# Substitutions in a nanobody against a Bacillus adhesin

The target is an adhesin from Bacillus, or possibly one domain of it: MVITESAKQMLTRIIKEQNADGIRFYFAGQGCCGPQLGITLDAPEADDEIKVINGIQVAFDKRILNMTTDVTLDQQGGQLALLGGGDNGCC

The starting binder is a nanobody, numbered sequentially along its chain: EVQLVESGGGLVQAGGSLRLFCAASGFPVQYFRIAWLRQAPGKRREWVALIDLALNTQYADSVKDRFTISRDNAKNTVSLQMNSLKPEDTAIYFCARIKRNRPDLWGQGTQVTVSS

Computed backbone of the complex, before any changes:
């Protein structure tokens, strides 16, 4: 996965402001295009896979880890956005 | 001080629509997972809808395709659009901030009553 420089700058500020350790990608349930993932500032859970990406600590729920390979975390207009992972137009 | 205040509840006939609002004070809603939950008389509180930092949304199966959660960062609010309401949707609706996979801040709730 990729974290853009603009996303890194926003995340670094948010993490410091909220006294968080980093970000966590969580299993958001089953969608029409397969498993969905979400993002939160929560601390890692016991079984998470933890990586450092572009200087940001990232915890992954193991159920969604494989689907994050092609994902880009970007910032667009002051809003975090998850991009990539193929585009089938399903949802 | 941090606070969540729900509003927009009321009495509505079955098949009708209602929009609930959750106003946050003391923190930016966009940095957290925010959920709507509800509690019907004599029942446990159940989750209804959730929105996260990147605008990913989730819904309970019982409300999917009828309810829509959304967020307005400028107004620091989260809302729940409820369409095609049924008497079974009657409950007190609560807005909650989710931290460490659990609510850490609740509003007082707003009553929604759906009559037949």
């Amino acid at each position: 996965m990729v974290i853009t420089e603009s996303a890194k700058q926003m995340l670094t500020r948010i993490i410091k402001e909220q006294n968080a350790d980093g970000i966590r990608f969580y299993f958001a349930g089953q969608g029409c295009c397969g498993p969905q993932l979400g993002i939160t500032l929560d601390a890692p859970e016991a079984d998470d896979e933890i990586k450092v990406i572009n200087g940001i600590q990232v915890a992954f729920d193991k159920r969604i880890l494989n689907m994050t390979t092609d994902v880009t975390l970007d910032q667009q207009g002051g809003q975090l956005a998850l991009l990539g992972g193929g585009d089938n137009g399903c949802c | 001080e941090v606070q969540l205040v729900e509003s927009g509840g009321g009495l509505v006939q079955a098949g009708g629509s209602l929009r609930l609002f959750c106003a946050a004070s003391g923190f930016p809603v966009q940095y957290f997972r925010i959920a709507w939950l509800r509690q019907a008389p004599g029942k446990r509180r159940e989750w209804v809808a959730l929105i996260d930092l990147a605008l990913n949304t989730q819904y309970a199966d019982s409300v999917k395709d009828r309810f829509t959660i959304s967020r307005d960062n400028a107004k620091n609010t989260v809302s729940l659009q409820m369409n095609s309401l049924k008497p079974e949707d009657t409950a007190i609706y609560f807005c909650a901030r989710i931290k460490r996979n659990r609510p850490d801040l609740w509003g007082q709730g707003t009553q929604v009553t759906v009559s037949s």

None of these binders was made or tested, so every structure and outcome here is computed rather than measured.

1. The first mutant is Asp52→Leu, in the binder's CDR2 loop. The aspartate lies against the target's Tyr26 and hydrogen-bonds to that residue and to the backbone of Ile39. Predicted binding is greatly reduced, so the starting design stays. The mutant has no reliable placement on the target. Leucine is similar in size to aspartate but its side chain cannot hydrogen-bond, which probably leaves those polar target groups without a partner.

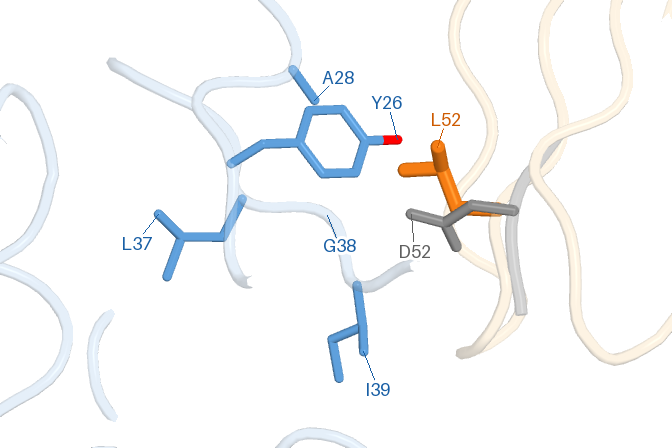
Asp52→Leu near Tyr26, Gly38 and Ile39, with the old side chain in gray, the new one in orange and target residues in blue. Here and below, any dashes link polar atoms that lie close in one sampled model; the text goes by what most predictions agree on, which may be fewer bonds.

2. Leu55→Tyr changes a CDR2 residue that rests against the target's Gln79. The mutant ranks about level with the starting design and is not kept. Tyrosine leans on the same glutamine, while the binder's Ala54 gains contact with Leu80 and its Phe32 loses contact with Gln18. The larger side chain seems to do much the same job as leucine.

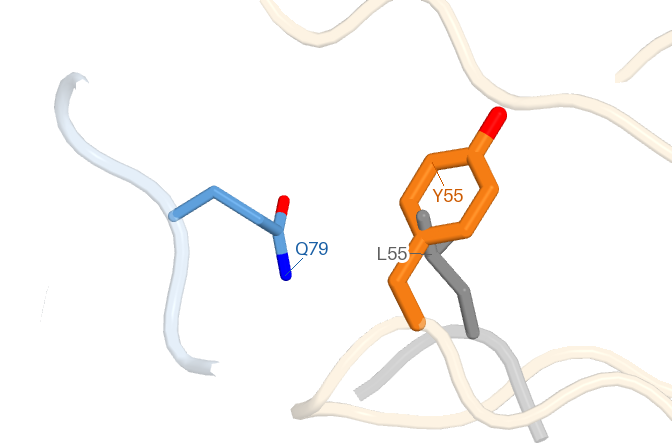
Leu55→Tyr beside the target's Gln79.

3. Leu55→Phe puts a different aromatic ring in place of the leucine next to Gln79. This mutant ranks lower and is dropped. Its position on the target is uncertain, so contacts cannot explain the result. Bulk alone is an unlikely cause, since tyrosine is tolerated and differs only by a hydroxyl.

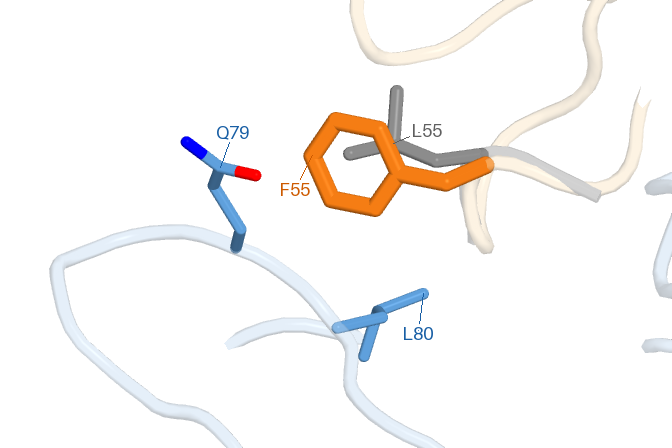
Leu55→Phe with the target's Gln79 and Leu80.

4. Leu53→Asn alters a CDR2 residue whose side chain nestles against the target's Leu41 and Leu80, and whose backbone hydrogen-bonds to Gln79. By the score, the mutant is far inferior to the starting design. No dependable complex emerges. An amide is costly to strip of water, and it is probably a poor substitute for a hydrocarbon next to these leucines.

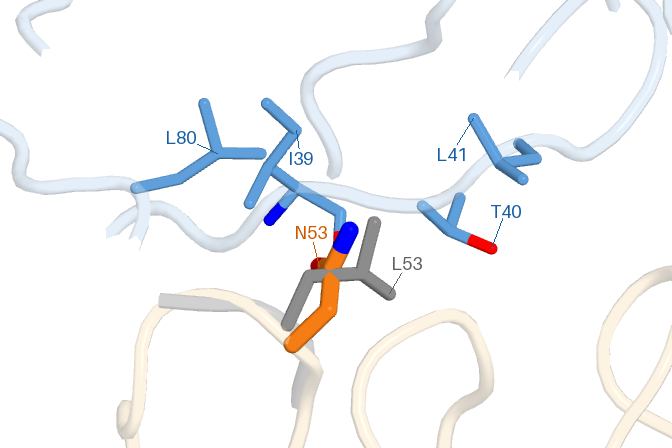
Leu53→Asn laid onto the earlier design's pose, near Ile39, Thr40, Leu41 and Leu80.

5. Gln58→Trp replaces a CDR2 glutamine that touches the target's Ala28 and hydrogen-bonds to its backbone. Predicted binding is essentially unchanged, and the glutamine stays. Tryptophan only grazes Ala28 and does not keep the hydrogen bond. That this costs so little suggests the position contributes only modestly.

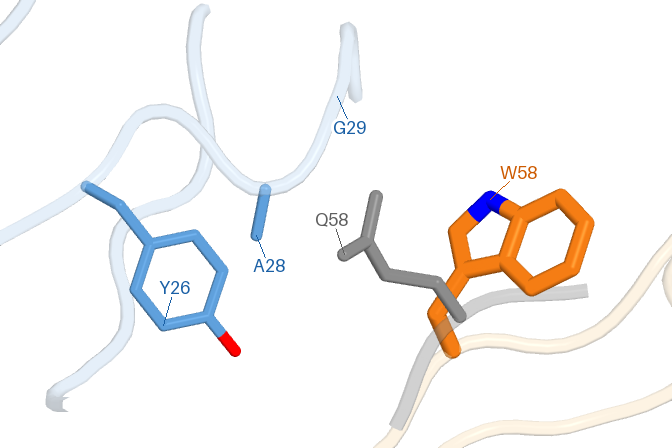
Gln58→Trp near the target's Tyr26, Ala28 and Gly29.

6. Leu53→Asp brings a negative charge to the binder position that meets Leu41 and Leu80. The mutant ranks far lower than the starting design, and how it would sit on the target is unclear. A carboxylate gives up water even less readily than an amide, so the likely problem is again a polar group on a greasy patch.

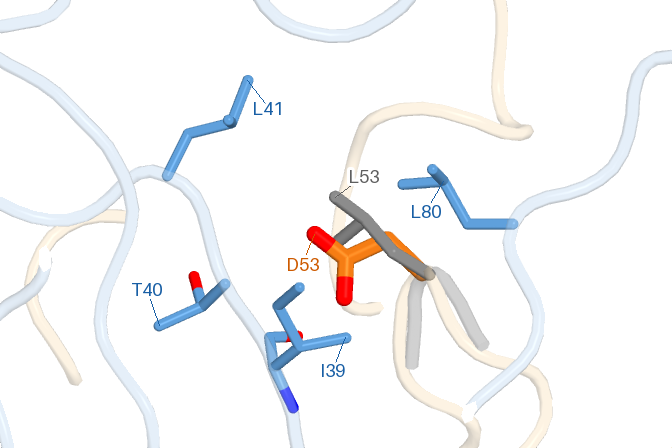
Leu53→Asp laid onto the earlier design's pose, with Ile39, Thr40, Leu41 and Leu80.

7. Leu53→Arg places a long, positively charged side chain at that same contact with Leu41 and Leu80. Predicted binding is sharply reduced, and leucine remains. This mutant also lacks a trustworthy pose. With an amide and both charges faring badly, the simplest inference is that the site needs a nonpolar side chain.

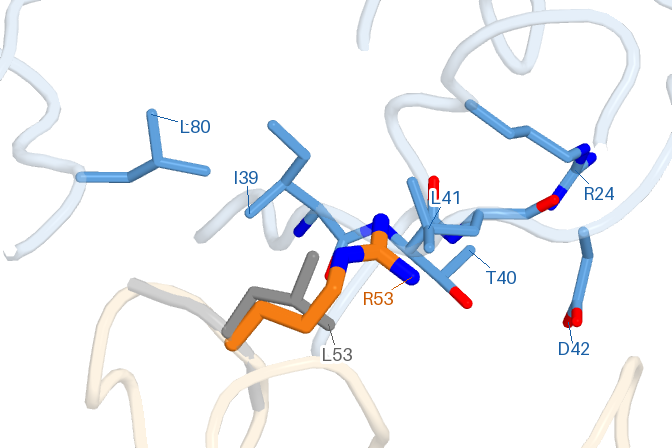
Leu53→Arg laid onto the earlier design's pose, among target residues including Arg24, Leu41, Asp42 and Leu80.

8. Phe32→Ile/Arg33→Lys changes two neighbors in CDR1. The phenylalanine touches the target's Gln18, while the arginine lies along Tyr26 and Thr40 and forms a salt bridge with Asp42. The pair is inferior by the score and is discarded. The modelled complex is too uncertain to read. Lysine keeps the charge but lacks arginine's flat guanidinium group, which may matter beside a tyrosine ring, though either substitution could be responsible.

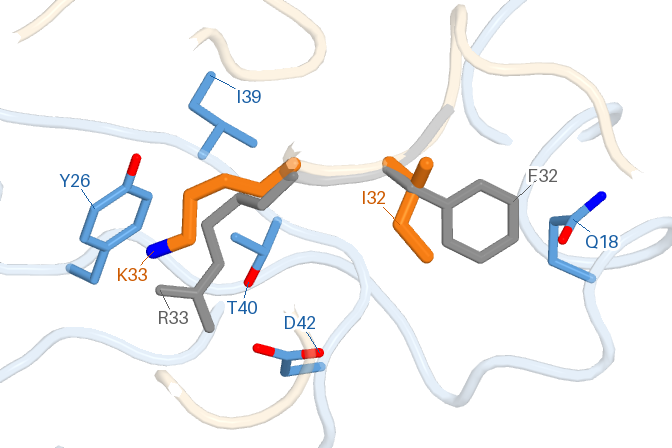
Phe32→Ile/Arg33→Lys with the target's Gln18, Tyr26, Thr40 and Asp42.

9. Arg100→Gln is in CDR3, where the arginine hydrogen-bonds to the target's Asp42 through its own backbone. The mutant ranks higher and becomes the best design so far. Glutamine keeps that bond, settles against Asp42 and adds a hydrogen bond to the backbone of Ala43. The arginine had no salt bridge to lose, and the shorter, neutral side chain apparently fits this target loop more closely.

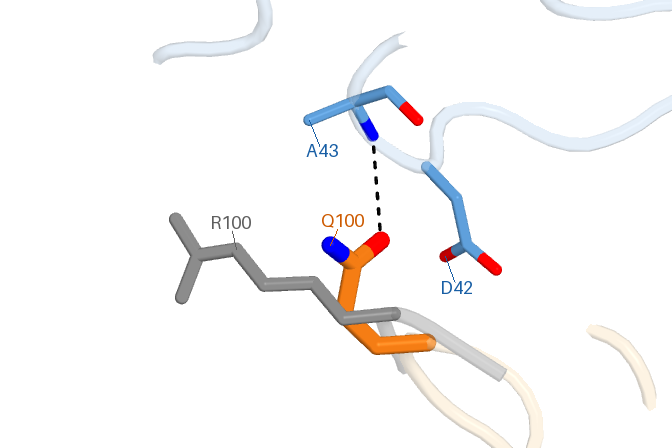
Arg100→Gln beside the target's Asp42 and Ala43.

10. Arg33→Ser, made on the design carrying Gln100, shortens the binder side chain that lies against Tyr26 and pairs with Asp42. Predicted binding is much reduced, so arginine stays. Serine makes only faint contact with Thr40. It is presumably too short to reach the tyrosine, and it has no charge for the aspartate. This mutant cannot tell us which loss matters more.

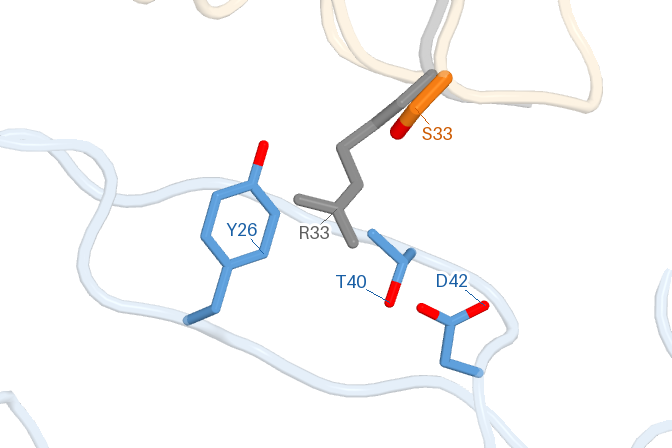
Arg33→Ser with the target's Tyr26, Thr40 and Asp42.

11. Arg33→Tyr/Asp52→Leu changes both binder residues that contact Tyr26. The arginine also pairs with Asp42, and the aspartate bonds to the Ile39 backbone. The mutant ranks far below the best design so far and is set aside. It finds no convincing pose. Asp52→Leu was already very damaging alone, so little can be concluded about tyrosine at position 33.

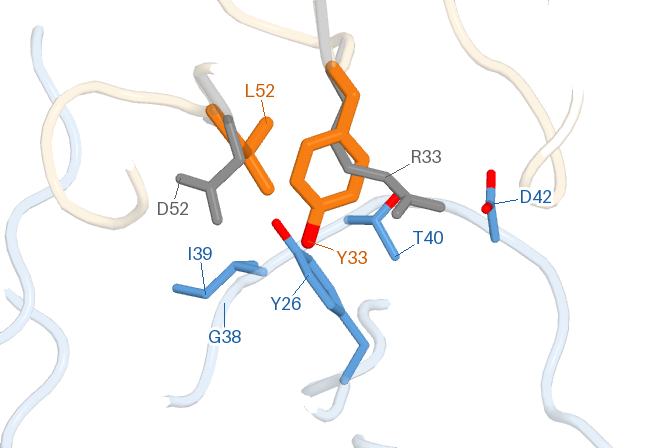
Arg33→Tyr/Asp52→Leu laid onto the earlier design's pose, near Tyr26, Gly38, Ile39, Thr40 and Asp42.

12. Asn56→Thr changes a CDR2 residue that only brushes the target's Leu37 and Gly38. Predicted binding is improved, and the substitution is carried forward alongside Gln100. Threonine sits against both residues and hydrogen-bonds to the Leu37 backbone. Its compact, branched side chain probably suits this strand, where glycine leaves the main chain accessible. The binder's Arg33 loses its salt bridge with Asp42, which suggests that this pairing is dispensable.

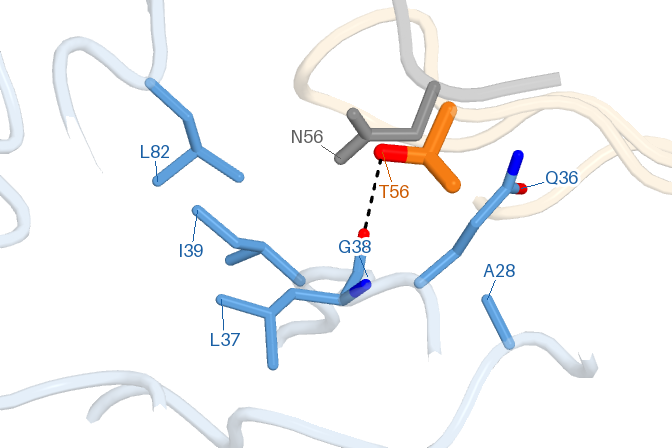
Asn56→Thr among target residues including Gln36, Leu37, Gly38 and Ile39.

13. Gln30→Met/Ile98→Val combines substitutions in CDR1 and CDR3. The glutamine has only slight contact with the target's Gly78 and Gln79, and the isoleucine has no consistent contact. The pair is superior by the score, so both join the best design so far. Methionine skims the target's Met10 and Gly78, while valine makes no lasting contact. Elsewhere, the binder's Tyr31 gains contact with Glu17, Gln58 recovers a lapsed hydrogen bond to the Ala28 backbone, and Phe32 eases away from Gln18. The benefit may be indirect, and neither substitution can be credited alone.

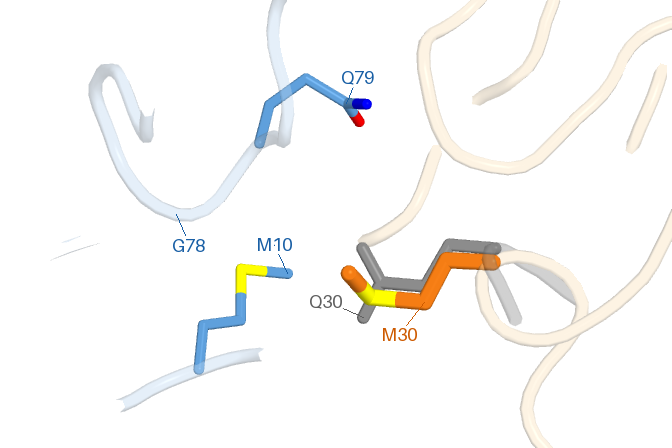
Gln30→Met with the target's Met10, Gly78 and Gln79.

14. Thr56→Pro replaces the threonine that lies against Leu37 and Gly38 and bonds to the Leu37 backbone. The mutant ranks far lower, and threonine is retained. Proline just reaches the target's Leu82, and the binder shifts. Its Leu53 and Leu55 form new backbone hydrogen bonds with Ile39 and Leu80, respectively, but Tyr31 loses contact with Glu17, Ala54 with Leu82, and Gln58 its bond to Ala28. Proline cannot donate a hydrogen bond and restricts the backbone, which probably disturbs the loop's fit.

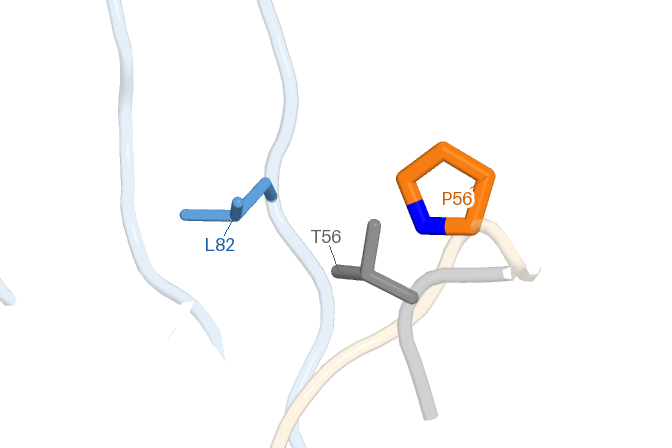
Thr56→Pro near the target's Leu82, with the old binder laid onto the new pose.

15. Leu55→Phe returns, now on the best design so far, where the leucine still rests against Gln79. Predicted binding is reduced, and leucine stays. The ring does touch Gln79, but the hydrogen bonds to that glutamine from the binder's Leu53 backbone and framework Arg71 disappear, as does Ala54's contact with Leu80. Phenylalanine may unsettle its neighbors here, though the contacts do not show why tyrosine was tolerated in the starting design.

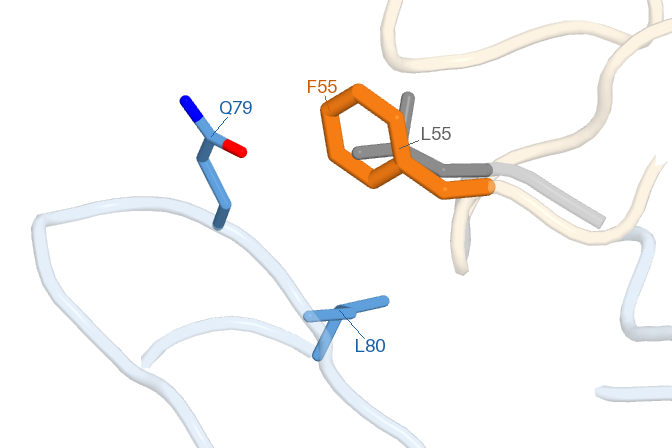
Leu55→Phe next to the target's Gln79 and Leu80.

16. Leu53→Gln/Leu55→Arg swaps the CDR2 leucine that meets Leu41 and Leu80, along with the one beside Gln79. By the score the result is far inferior, and neither is kept. Arginine touches and hydrogen-bonds to Gln79, but glutamine makes only glancing contact with Ile39, Thr40, Leu41 and Leu80. The binder's Arg33 regains its salt bridge, while Asp52 loses its packing against Tyr26 and Gly38. Earlier mutants make the polar residue at position 53 the likelier cause, although the arginine's effect is not isolated.

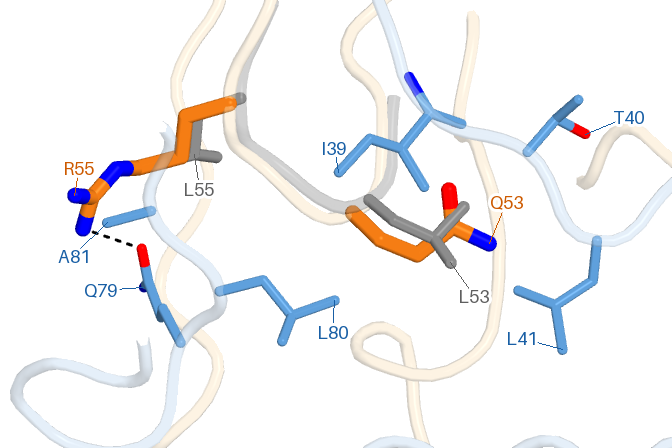
Leu53→Gln/Leu55→Arg with target residues including Leu41, Gln79 and Leu80.

17. Phe32→Trp/Arg33→His changes a phenylalanine that now scarcely reaches Gln18 and an arginine that lies along Tyr26 and Thr40. The mutant ranks much lower and is not adopted. Tryptophan makes fuller contact with Gln18, and histidine keeps Tyr26 but loses Thr40. The binder's Tyr31 gains a backbone hydrogen bond to Gln18, yet gives up its packing there and its bond to Glu17. The new rings may rearrange CDR1 against the target helix, but their effects cannot be separated.

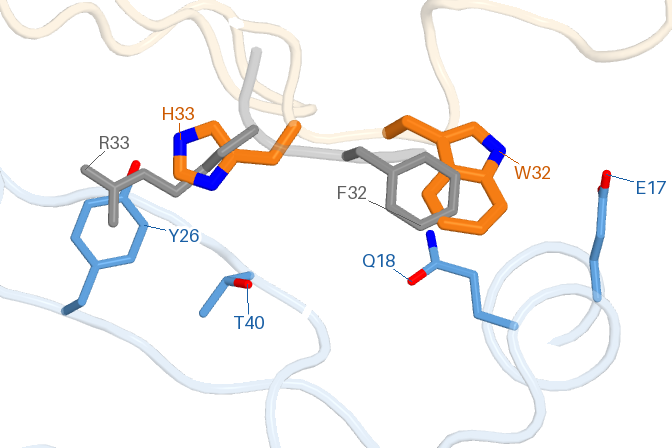
Phe32→Trp/Arg33→His with the target's Glu17, Gln18, Tyr26 and Thr40.

The best design overall is mutant 13, which carries Gln30→Met/Asn56→Thr/Ile98→Val/Arg100→Gln. It ranks far higher than the starting design, and its interface is predicted with confidence.

Its sequence is: EVQLVESGGGLVQAGGSLRLFCAASGFPVMYFRIAWLRQAPGKRREWVALIDLALTTQYADSVKDRFTISRDNAKNTVSLQMNSLKPEDTAIYFCARVKQNRPDLWGQGTQVTVSS

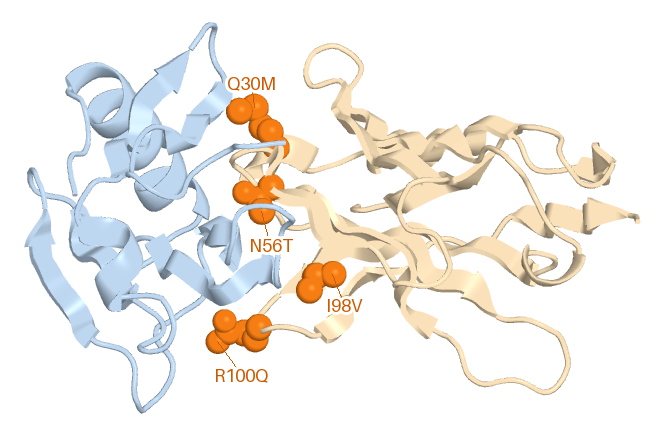
The final complex, with the target in pale blue, the binder in pale orange and the side chains that differ from the start as orange spheres.

Against this adhesin, the predictions favor a binder whose CDR2 fits closely onto the target's strands. They favor aspartate at binder position 52 for hydrogen bonds to Tyr26 and the Ile39 backbone, nonpolar leucine at 53 against Leu41 and Leu80, and threonine at 56 along Leu37 and Gly38. Between them, Ala54 meets Ile39, Leu80 and Leu82, and Leu55 rests on Gln79, which also hydrogen-bonds to the framework's Arg71 and Asn73.

Outside CDR2, the predictions favor arginine at 33, apparently more for its reach across Tyr26 and Thr40 than for a salt bridge, and glutamine at 100 beside Asp42 and Ala43. The binder's Tyr31 covers the helix at Ile14, Glu17 and Gln18, and Asn101 bonds to Glu45, though neither was varied. Met30 and Val98 are supported only as a pair, and position 58 accepts tryptophan without benefit.

The predictions weigh against leucine at 52, polar or charged side chains at 53, phenylalanine at 55, proline at 56 and serine at 33. A new contact elsewhere does not appear to make up for disturbing the core fit around the target's Tyr26, Leu41 and Leu80.